Tuning a nanobody against Peptidase M15

The starting design is a 116-residue nanobody that sits against helices and loops of Peptidase M15, using all three of its binding loops (CDR1, CDR2 and CDR3) and a little of its framework.

Target sequence: MAKDFWKKVRFFERSHFACPCCGKCEMSEELIFKLDHIRECLGVPIIITSGFRCEFHNKAVGGVPDSSHLKGLAVDISIPTSAYRYNLITYAVILRIPRIGIGANFIHLDIDKSKPCPVMWVY

Starting nanobody: QLQLVESGGGLVQAGGSMRLSCAASGSISTYIMGWHRQAPGKQRELVAAIHGDLTKYDDSVKGRFTISRDNTKNTVYLQMNSLKVEDTAVYYCARLGTTPSEPNYWGQGTQVTVSS

This is the structural model for those sequences.
């Protein structure tokens, strides 16, 4: 049931989001389809640097204890240029991603409604 | 180029103990290291992982297996106690990637066979 939604995803596959340590991938269907739409609008590849994290992996990479990555409600995206950053944020806002974290070379997209929404922050 | 060489496998009776070693050709101190296993007809699965002082164990081995490392020898260990027949598998040492796009590096594997 939930796993069948990957067959409808055009630009991504499950392995792009699986935890590198254990291979589990409990990603939100809503987030994945929003990301698929963002990719279509952006017109260039999106490189996922983090998707689902198990507790061990989250700690190992310095994630906070209540990280939305633990729930499959967040992704981190590699940002190669300022123009790419601008365009990615533009489409994330248009597609109503409610939580956006801005790093020097990555963007965190987050749909965790148990946390303050809408927000944008810098690292 | 990183090389990972497992040793210490073999045949052991159920209830017995065995220690696996994984020698790395380079430093492992800053990396996530792990042991995975693959039984016949099954997918490779994580058994244990270590990063600094953090450890993780599959539920099926918790309390029986202990992962450790010696950074001065660039070696990772898996101490396996109270072995069961279902622990029979090829055991692989790995340097695990931090991102989904970063490749894992695997050793050649060492066979562990637990007889009843």
């Amino acid at each position: 049931m939930a796993k069948d939604f990957w067959k409808k995803v055009r630009f991504f596959e499950r392995s792009h989001f699986a935890c590198p340590c254990c291979g589990k991938c409990e990603m939100s269907e809503e987030l994945i389809f929003k990301l698929d739409h963002i990719r279509e609008c952006l017109g260039v590849p999106i490189i996922i640097t983090s998707g689902f994290r198990c507790e061990f992996h989250n700690k190992a990479v310095g994630g906070v204890p209540d990280s939305s990555h633990l729930k499959g409600l967040a992704v981190d995206i590699s940002i190669p240029t300022s123009a790419y950053r601008y365009n990615l944020i533009t489409y994330a806002v248009i597609l109503r991603i409610p939580r956006i974290g801005i790093g020097a070379n990555f963007i965190h997209l987050d749909i965790d409604k148990s946390k303050p929404c809408p927000v944008m922050w810098v690292y | 180029q990183l090389q990972l060489v497992e040793s210490g496998g073999g045949l052991v009776q159920a209830g017995g103990s065995m220690r696996l070693s994984c020698a790395a050709s380079g430093s492992i101190s800053t990396y996530i290291m792990g042991w995975h296993r693959q039984a016949p007809g099954k997918q490779r699965e994580l058994v244990a992982a270590i990063h600094g002082d953090l450890t993780k164990y599959d539920d099926s081995v918790k309390g029986r297996f202990t992962i450790s490392r010696d950074n001065t020898k660039n070696t990772v260990y898996l101490q396996m106690n109270s072995l069961k027949v279902e622990d029979t598998a090829v055991y692989y040492c790995a340097r695990l990637g931090t991102t989904p796009s970063e490749p894992n590096y695997w050793g050649q594997g060492t066979q562990v066979t637990v007889s009843s």

Residues are numbered sequentially along each chain, not by an antibody scheme. Every structure and outcome here is inferred from computer prediction rather than measured.

The binder's Ile32 in CDR1 and Ala49, His51, Leu54 and Lys56 in CDR2 gather around the target's Phe56. Framework Leu46 rests on target Cys22, while CDR3 runs across target Cys21, His57, Val61, Thr49 and His16. Each step mutates the best design so far, the incumbent, and its mutations carry forward only if the variant beats it.

Step 1. If the binder takes on glutamate in place of Ile32, phenylalanine in place of His51 and threonine in place of Glu102, its predicted engagement is severely impaired. The model cannot place it reliably. Ile32 lay against target Cys21, Phe56 and Ala60, so burying a charge there is a plausible cause, though not an isolated one.

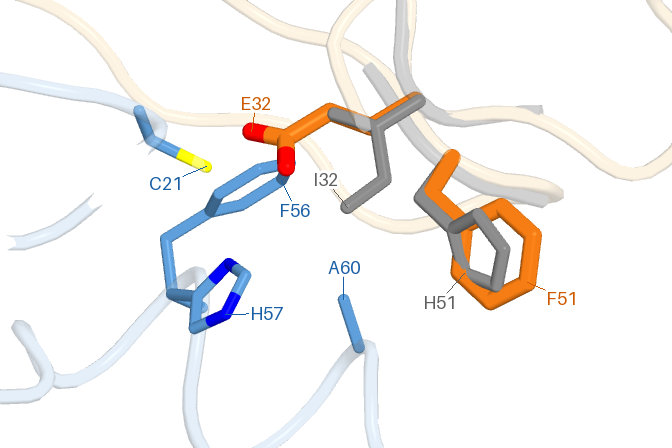
Glutamate at 32 and phenylalanine at 51, overlaid on the earlier pose near target Cys21, Phe56 and Ala60, with old side chains gray, new ones orange and target residues blue. Here and below, any dashes link polar atoms that lie close in one sampled model; the discussion ignores those that don't recur across predictions.

Step 2. With phenylalanine in place of Lys56, leucine in place of Pro100 and tyrosine in place of Ser101, the design is predicted to fall far short of the incumbent. No convincing arrangement emerges. Lys56 touched target Cys54 and Phe56, and Pro100 touched target His16 and Thr49; either patch may be crowded by the replacements.

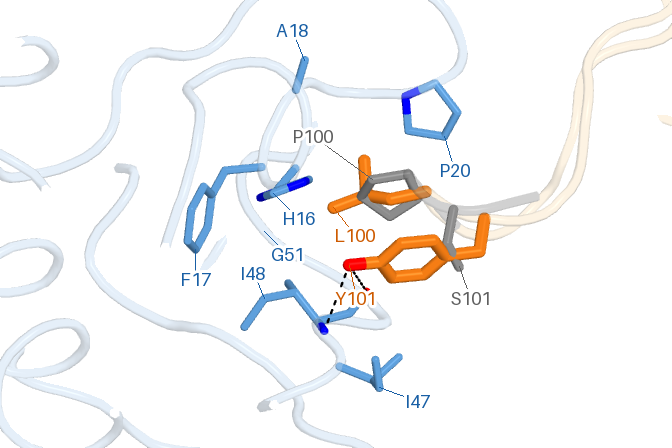
Leucine at 100 and tyrosine at 101, near target His16, Pro20 and Ile48.

Step 3. Introducing phenylalanine in place of both His51 and Thr98 leaves predicted binding about the same. The new ring at 51 meets target Phe56 and Ala60, as histidine did. Residue 98 loses touch with target Val61 but keeps its hydrogen bond to target His57, which comes from the backbone and so needs no particular side chain.

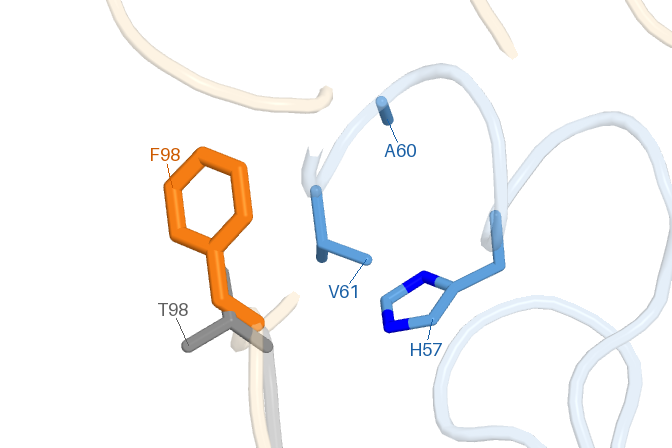
Phenylalanine at 98, near target His57, Ala60 and Val61.

Step 4. With tryptophan in place of His51, phenylalanine in place of Thr98 and leucine in place of Thr99, the modelled interaction is strongly disfavoured. The binder's position becomes uncertain. Since Phe98 was just tolerated, suspicion falls on the larger ring beside target Phe56 or the leucine beside target Thr49.

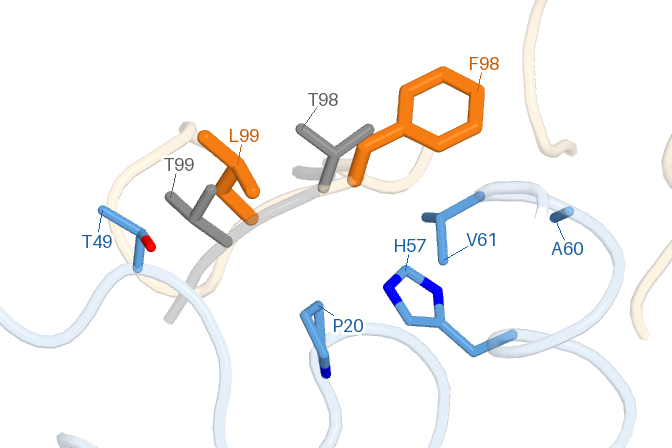
Phenylalanine at 98 and leucine at 99, near target Thr49, His57 and Val61.

Step 5. If the binder takes tryptophan in place of Ala49, valine in place of His51 and glycine in place of Thr98, engagement is expected to suffer badly. The model finds no dependable fit. Little Ala49 already reached target Phe56, so tryptophan may lack room, although the other mutations could contribute.

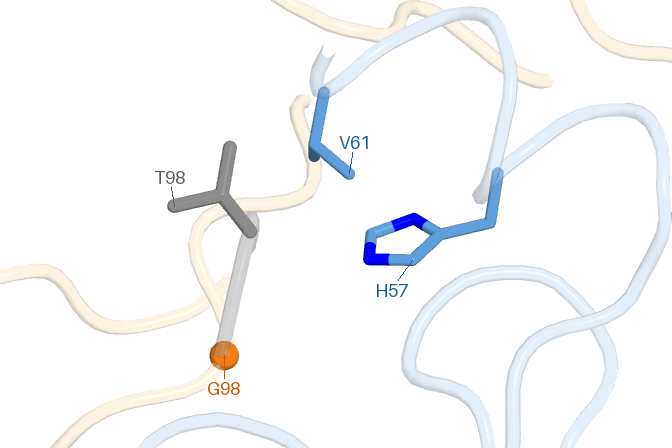
Glycine at 98, overlaid on the earlier pose near target His57 and Val61.

Step 6. A variant with glycine in place of Thr98 and serine in place of Thr99 underperforms the incumbent in the prediction, and its placement is unclear. The threonines leaned on target Val61 and Thr49. Trimming both removes contact surface and probably loosens CDR3.

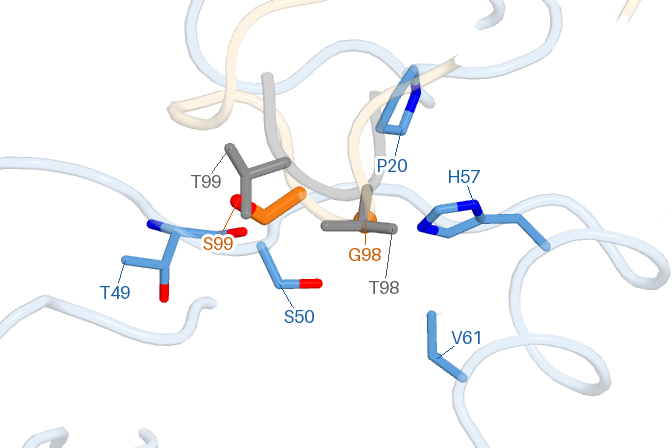
Glycine at 98 and serine at 99, near target Thr49, His57 and Val61.

Step 7. Introducing asparagine in place of Pro100 and threonine in place of Ser101 raises predicted binding greatly, and this becomes the incumbent. Proline, which cannot donate a hydrogen bond, simply rested on target His16 and Thr49. Asn100 hydrogen-bonds to the backbone of target His16 and Ala18, lies against Pro20 and Thr49, and pairs backbone to backbone with Thr49. Thr101 also settles on target Thr49, where serine only grazed Ile48. The new hydrogen bonds are an attractive explanation, but the two mutations arrive together.

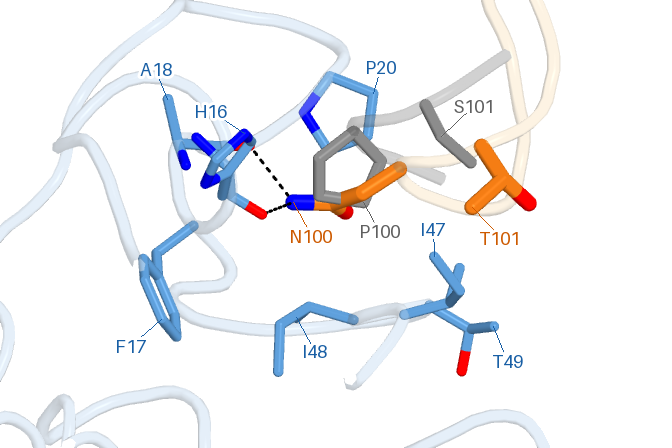
Asparagine at 100 and threonine at 101, near target His16, Ala18, Pro20 and Thr49.

Step 8. With asparagine in place of Thr30 and phenylalanine in place of both Leu96 and Thr98, the computed interaction is heavily disfavoured. No trustworthy complex emerges. Thr30 had no stable contact, whereas Leu96 sat on target Cys21, where a rigid ring may fit poorly.

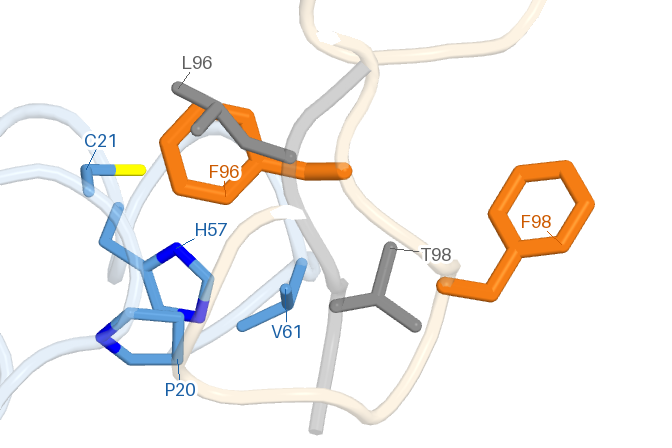
Phenylalanines at 96 and 98, overlaid on the earlier pose near target Pro20, Cys21, His57 and Val61.

Step 9. Carrying just phenylalanine in place of both Leu96 and Thr98, the design again ranks far below the incumbent in the model, with no settled position. The mutation at 30 is therefore not needed for the loss. Because Phe98 was tolerated in step 3, Phe96 is the likelier cause.

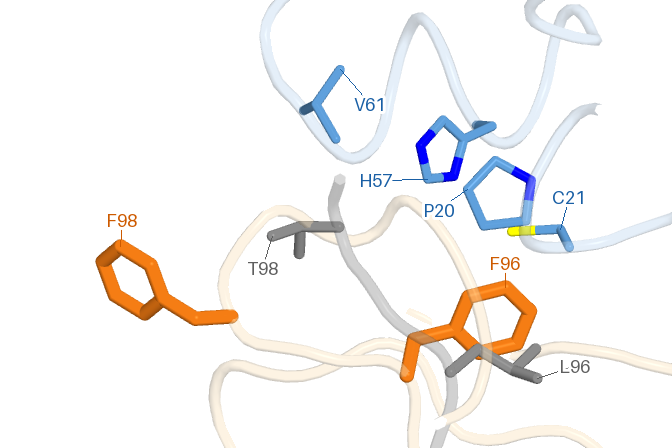
Phenylalanines at 96 and 98, laid onto the earlier pose beside target Cys21 and His57.

Step 10. Introducing leucine in place of Ile32, valine in place of Asn100 and tyrosine in place of Asn104 sharply lowers predicted binding. Valine keeps the backbone pairing with target Thr49, but its nonpolar side chain cannot hydrogen-bond to His16 or Ala18. Leu32 retains target Ala60 while losing Cys21 and Phe56. The binder's Thr101 leaves target Thr49, and a hydrogen bond from framework His36 to the backbone of target Cys21 disappears. Tyr104 gains a bond to the backbone of target Pro20, apparently too little compensation.

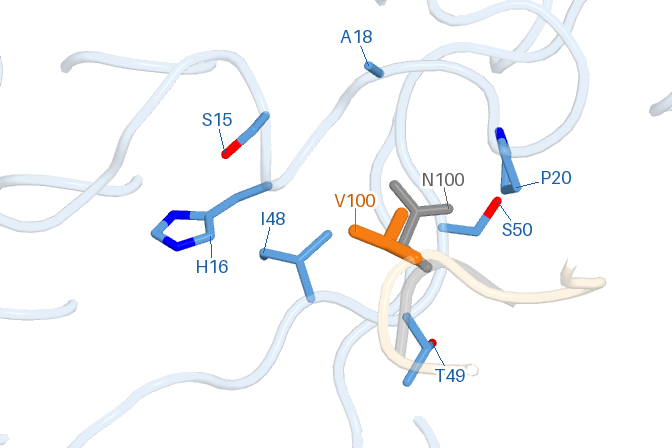
Valine at 100, near target His16, Ala18 and Thr49.

Step 11. With phenylalanine in place of both His51 and Leu96, the predicted interaction is strongly disfavoured. Phe96 reaches target Pro20 as well as Cys21, but the binder shifts. Despite new contacts elsewhere, its Ile32 and His36 lose their hold on target Cys21, and Thr98 loses its bond to target His57. Phe51 keeps its usual partners, suggesting that the ring at 96 levers the interface out of place.

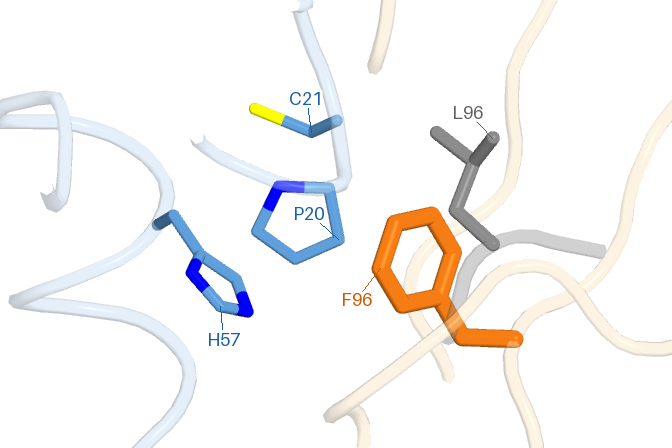
Phenylalanine at 96, near target Pro20, Cys21 and His57.

Step 12. If the binder adopts leucine in place of His51, phenylalanine in place of Leu54 and tyrosine in place of Leu96, its modelled engagement is greatly impaired. It cannot be positioned with confidence. Another ring at 96 fits the earlier pattern, though reshaping CDR2 against target Phe56, Lys59 and Ala60 may also hurt.

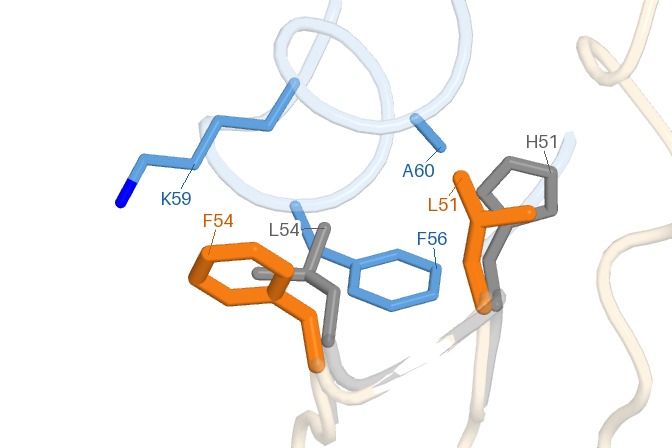
Leucine at 51 and phenylalanine at 54, overlaid on the earlier pose near target Phe56, Lys59 and Ala60.

Step 13. Phenylalanine in place of both His51 and Thr98, now alongside Asn100 and Thr101, roughly matches the incumbent in the prediction and is not kept. Residue 51 still meets target Phe56 and Ala60, and residue 98 still holds target His57 and Val61. The rings seem to do much the same job as the residues they replace.

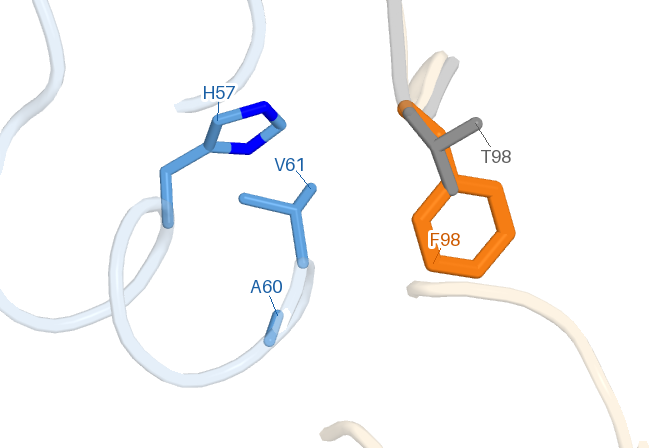
Phenylalanine at 98, beside target His57, Ala60 and Val61.

Step 14. Introducing phenylalanine in place of both His51 and Thr98, plus lysine in place of Gly52, raises predicted binding, and all three mutations enter the incumbent. The only difference from step 13 is Lys52 in CDR2, so it earns the credit in this setting. Neither it nor the glycine makes lasting contact with the target, so the contacts do not explain the gain.

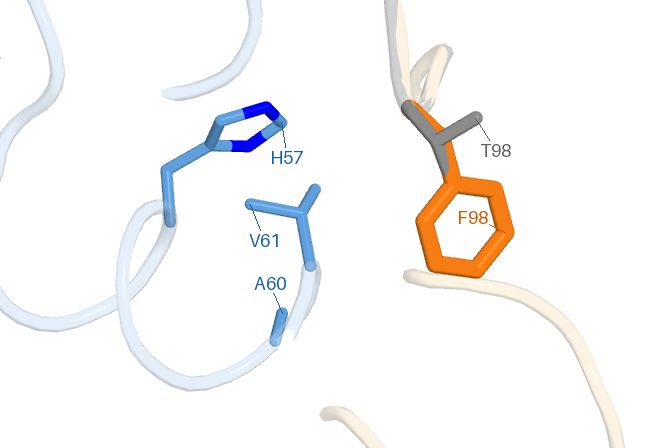
Phenylalanine at 98, with target His57, Ala60 and Val61.

Step 15. With isoleucine in place of Leu54, threonine in place of Phe98 and serine in place of Asn100, the computed interaction is disfavoured. Ile54 adds a contact with target Ala60, and residue 98 keeps its partners. Ser100 bonds to the backbone of target His16 and Thr49 but misses Ala18 and Pro20, while the binder's Thr101 slips off Thr49. Serine may be too short to span this site.

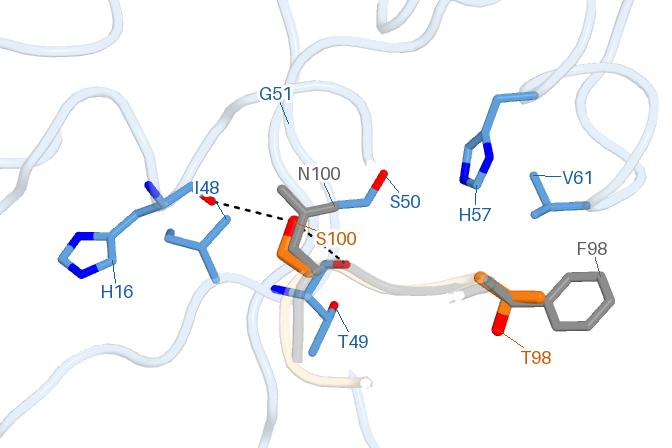
Serine at 100 and threonine at 98, near target His16, Thr49, His57 and Val61.

Step 16. If the binder takes isoleucine in place of Leu54, phenylalanine in place of Leu96 and asparagine in place of Thr101, expected engagement drops steeply. The model offers no reliable placement. Phe96 is again a suspect, though replacing the threonine that rested on target Thr49 could add to the loss.

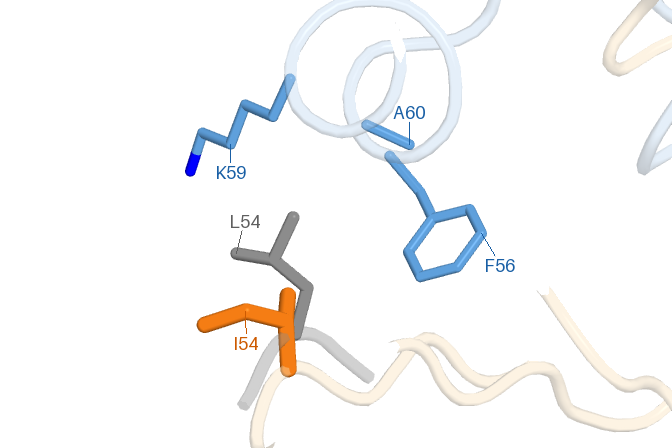
Isoleucine at 54, overlaid on the earlier pose near target Phe56, Lys59 and Ala60.

Step 17. A design with asparagine in place of Thr30 and aspartate in place of Tyr31 is predicted to be about level with the incumbent, which stays. Neither CDR1 position touches the target consistently before or after, which probably explains the tolerance.

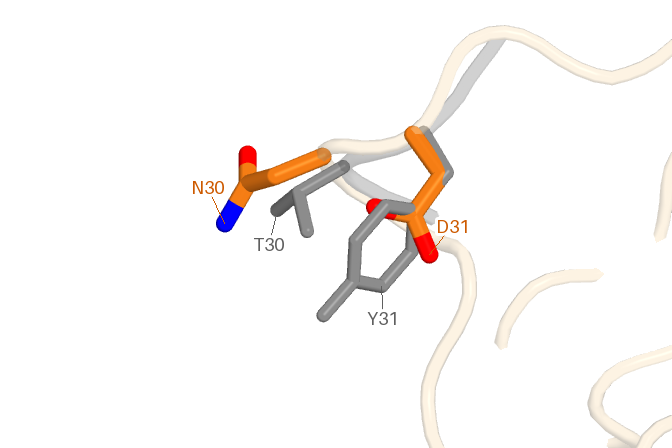
Asparagine at 30 and aspartate at 31, with no target residue close enough to draw.

Step 18. Introducing histidine in place of Gly97, threonine in place of Asn100 and tryptophan in place of Thr101 greatly lowers predicted binding. The complex is left uncertain. Gly97 only brushed target Pro20 and His57, so bulk there or at 101 may crowd CDR3, and threonine may not reproduce asparagine's hydrogen bonds.

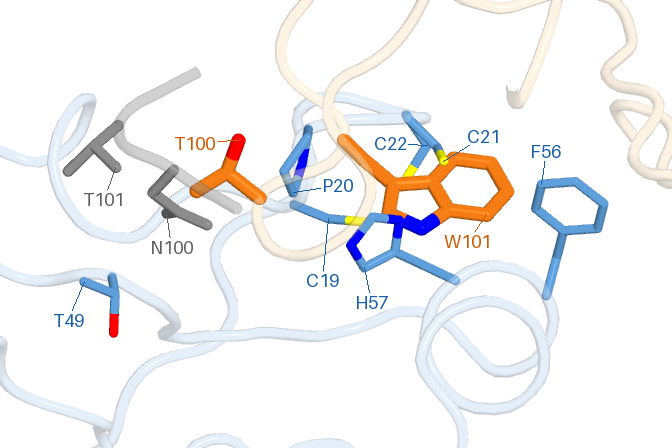
Threonine at 100 and tryptophan at 101, overlaid on the earlier pose with target Pro20, Cys21, Thr49 and His57.

The best design overall comes from step 14. It carries Phe51, Lys52, Phe98, Asn100 and Thr101, has a confidently modelled interface and is predicted to be far better than the start.

Final nanobody: QLQLVESGGGLVQAGGSMRLSCAASGSISTYIMGWHRQAPGKQRELVAAIFKDLTKYDDSVKGRFTISRDNTKNTVYLQMNSLKVEDTAVYYCARLGFTNTEPNYWGQGTQVTVSS

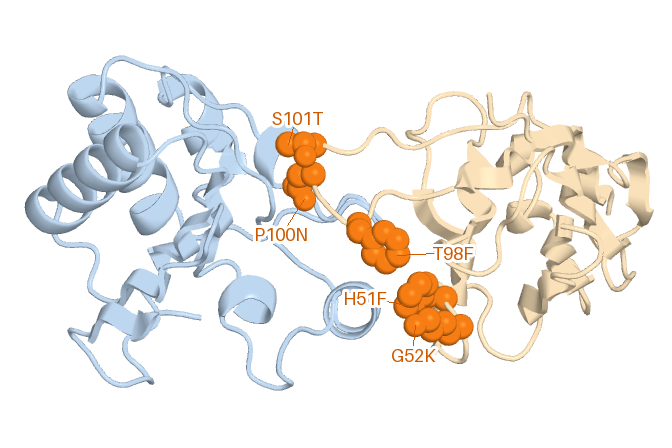
The whole final complex, with the target pale blue, the binder pale orange and side chains that differ from the start as orange spheres.

For this target, the predictions favour a snug, largely nonpolar surround for its Phe56, built from binder Ile32, a small Ala49, histidine or phenylalanine at 51, Leu54 and Lys56. Along the target's Pro20, Cys21 and Cys22, they favour binder leucines at 46 and 96, with His36 and Asn104 bonding to the target backbone. Binder position 98 holds target His57 through its backbone and accepts threonine or phenylalanine. The largest predicted gain comes from Asn100 with Thr101, compact polar residues that between them bond to the backbone of target His16, Ala18 and Thr49 and rest on Thr49. Lysine at 52 helps alongside the two phenylalanines, for reasons the contacts do not reveal.

The clearest thing to avoid is an aromatic ring at binder position 96, since every variant carrying one is predicted to be far worse. Replacing Asn100, putting glycine at 98, charging position 32 or adding large rings at 49 or 101 also looks unfavourable, although each was tried only alongside other mutations.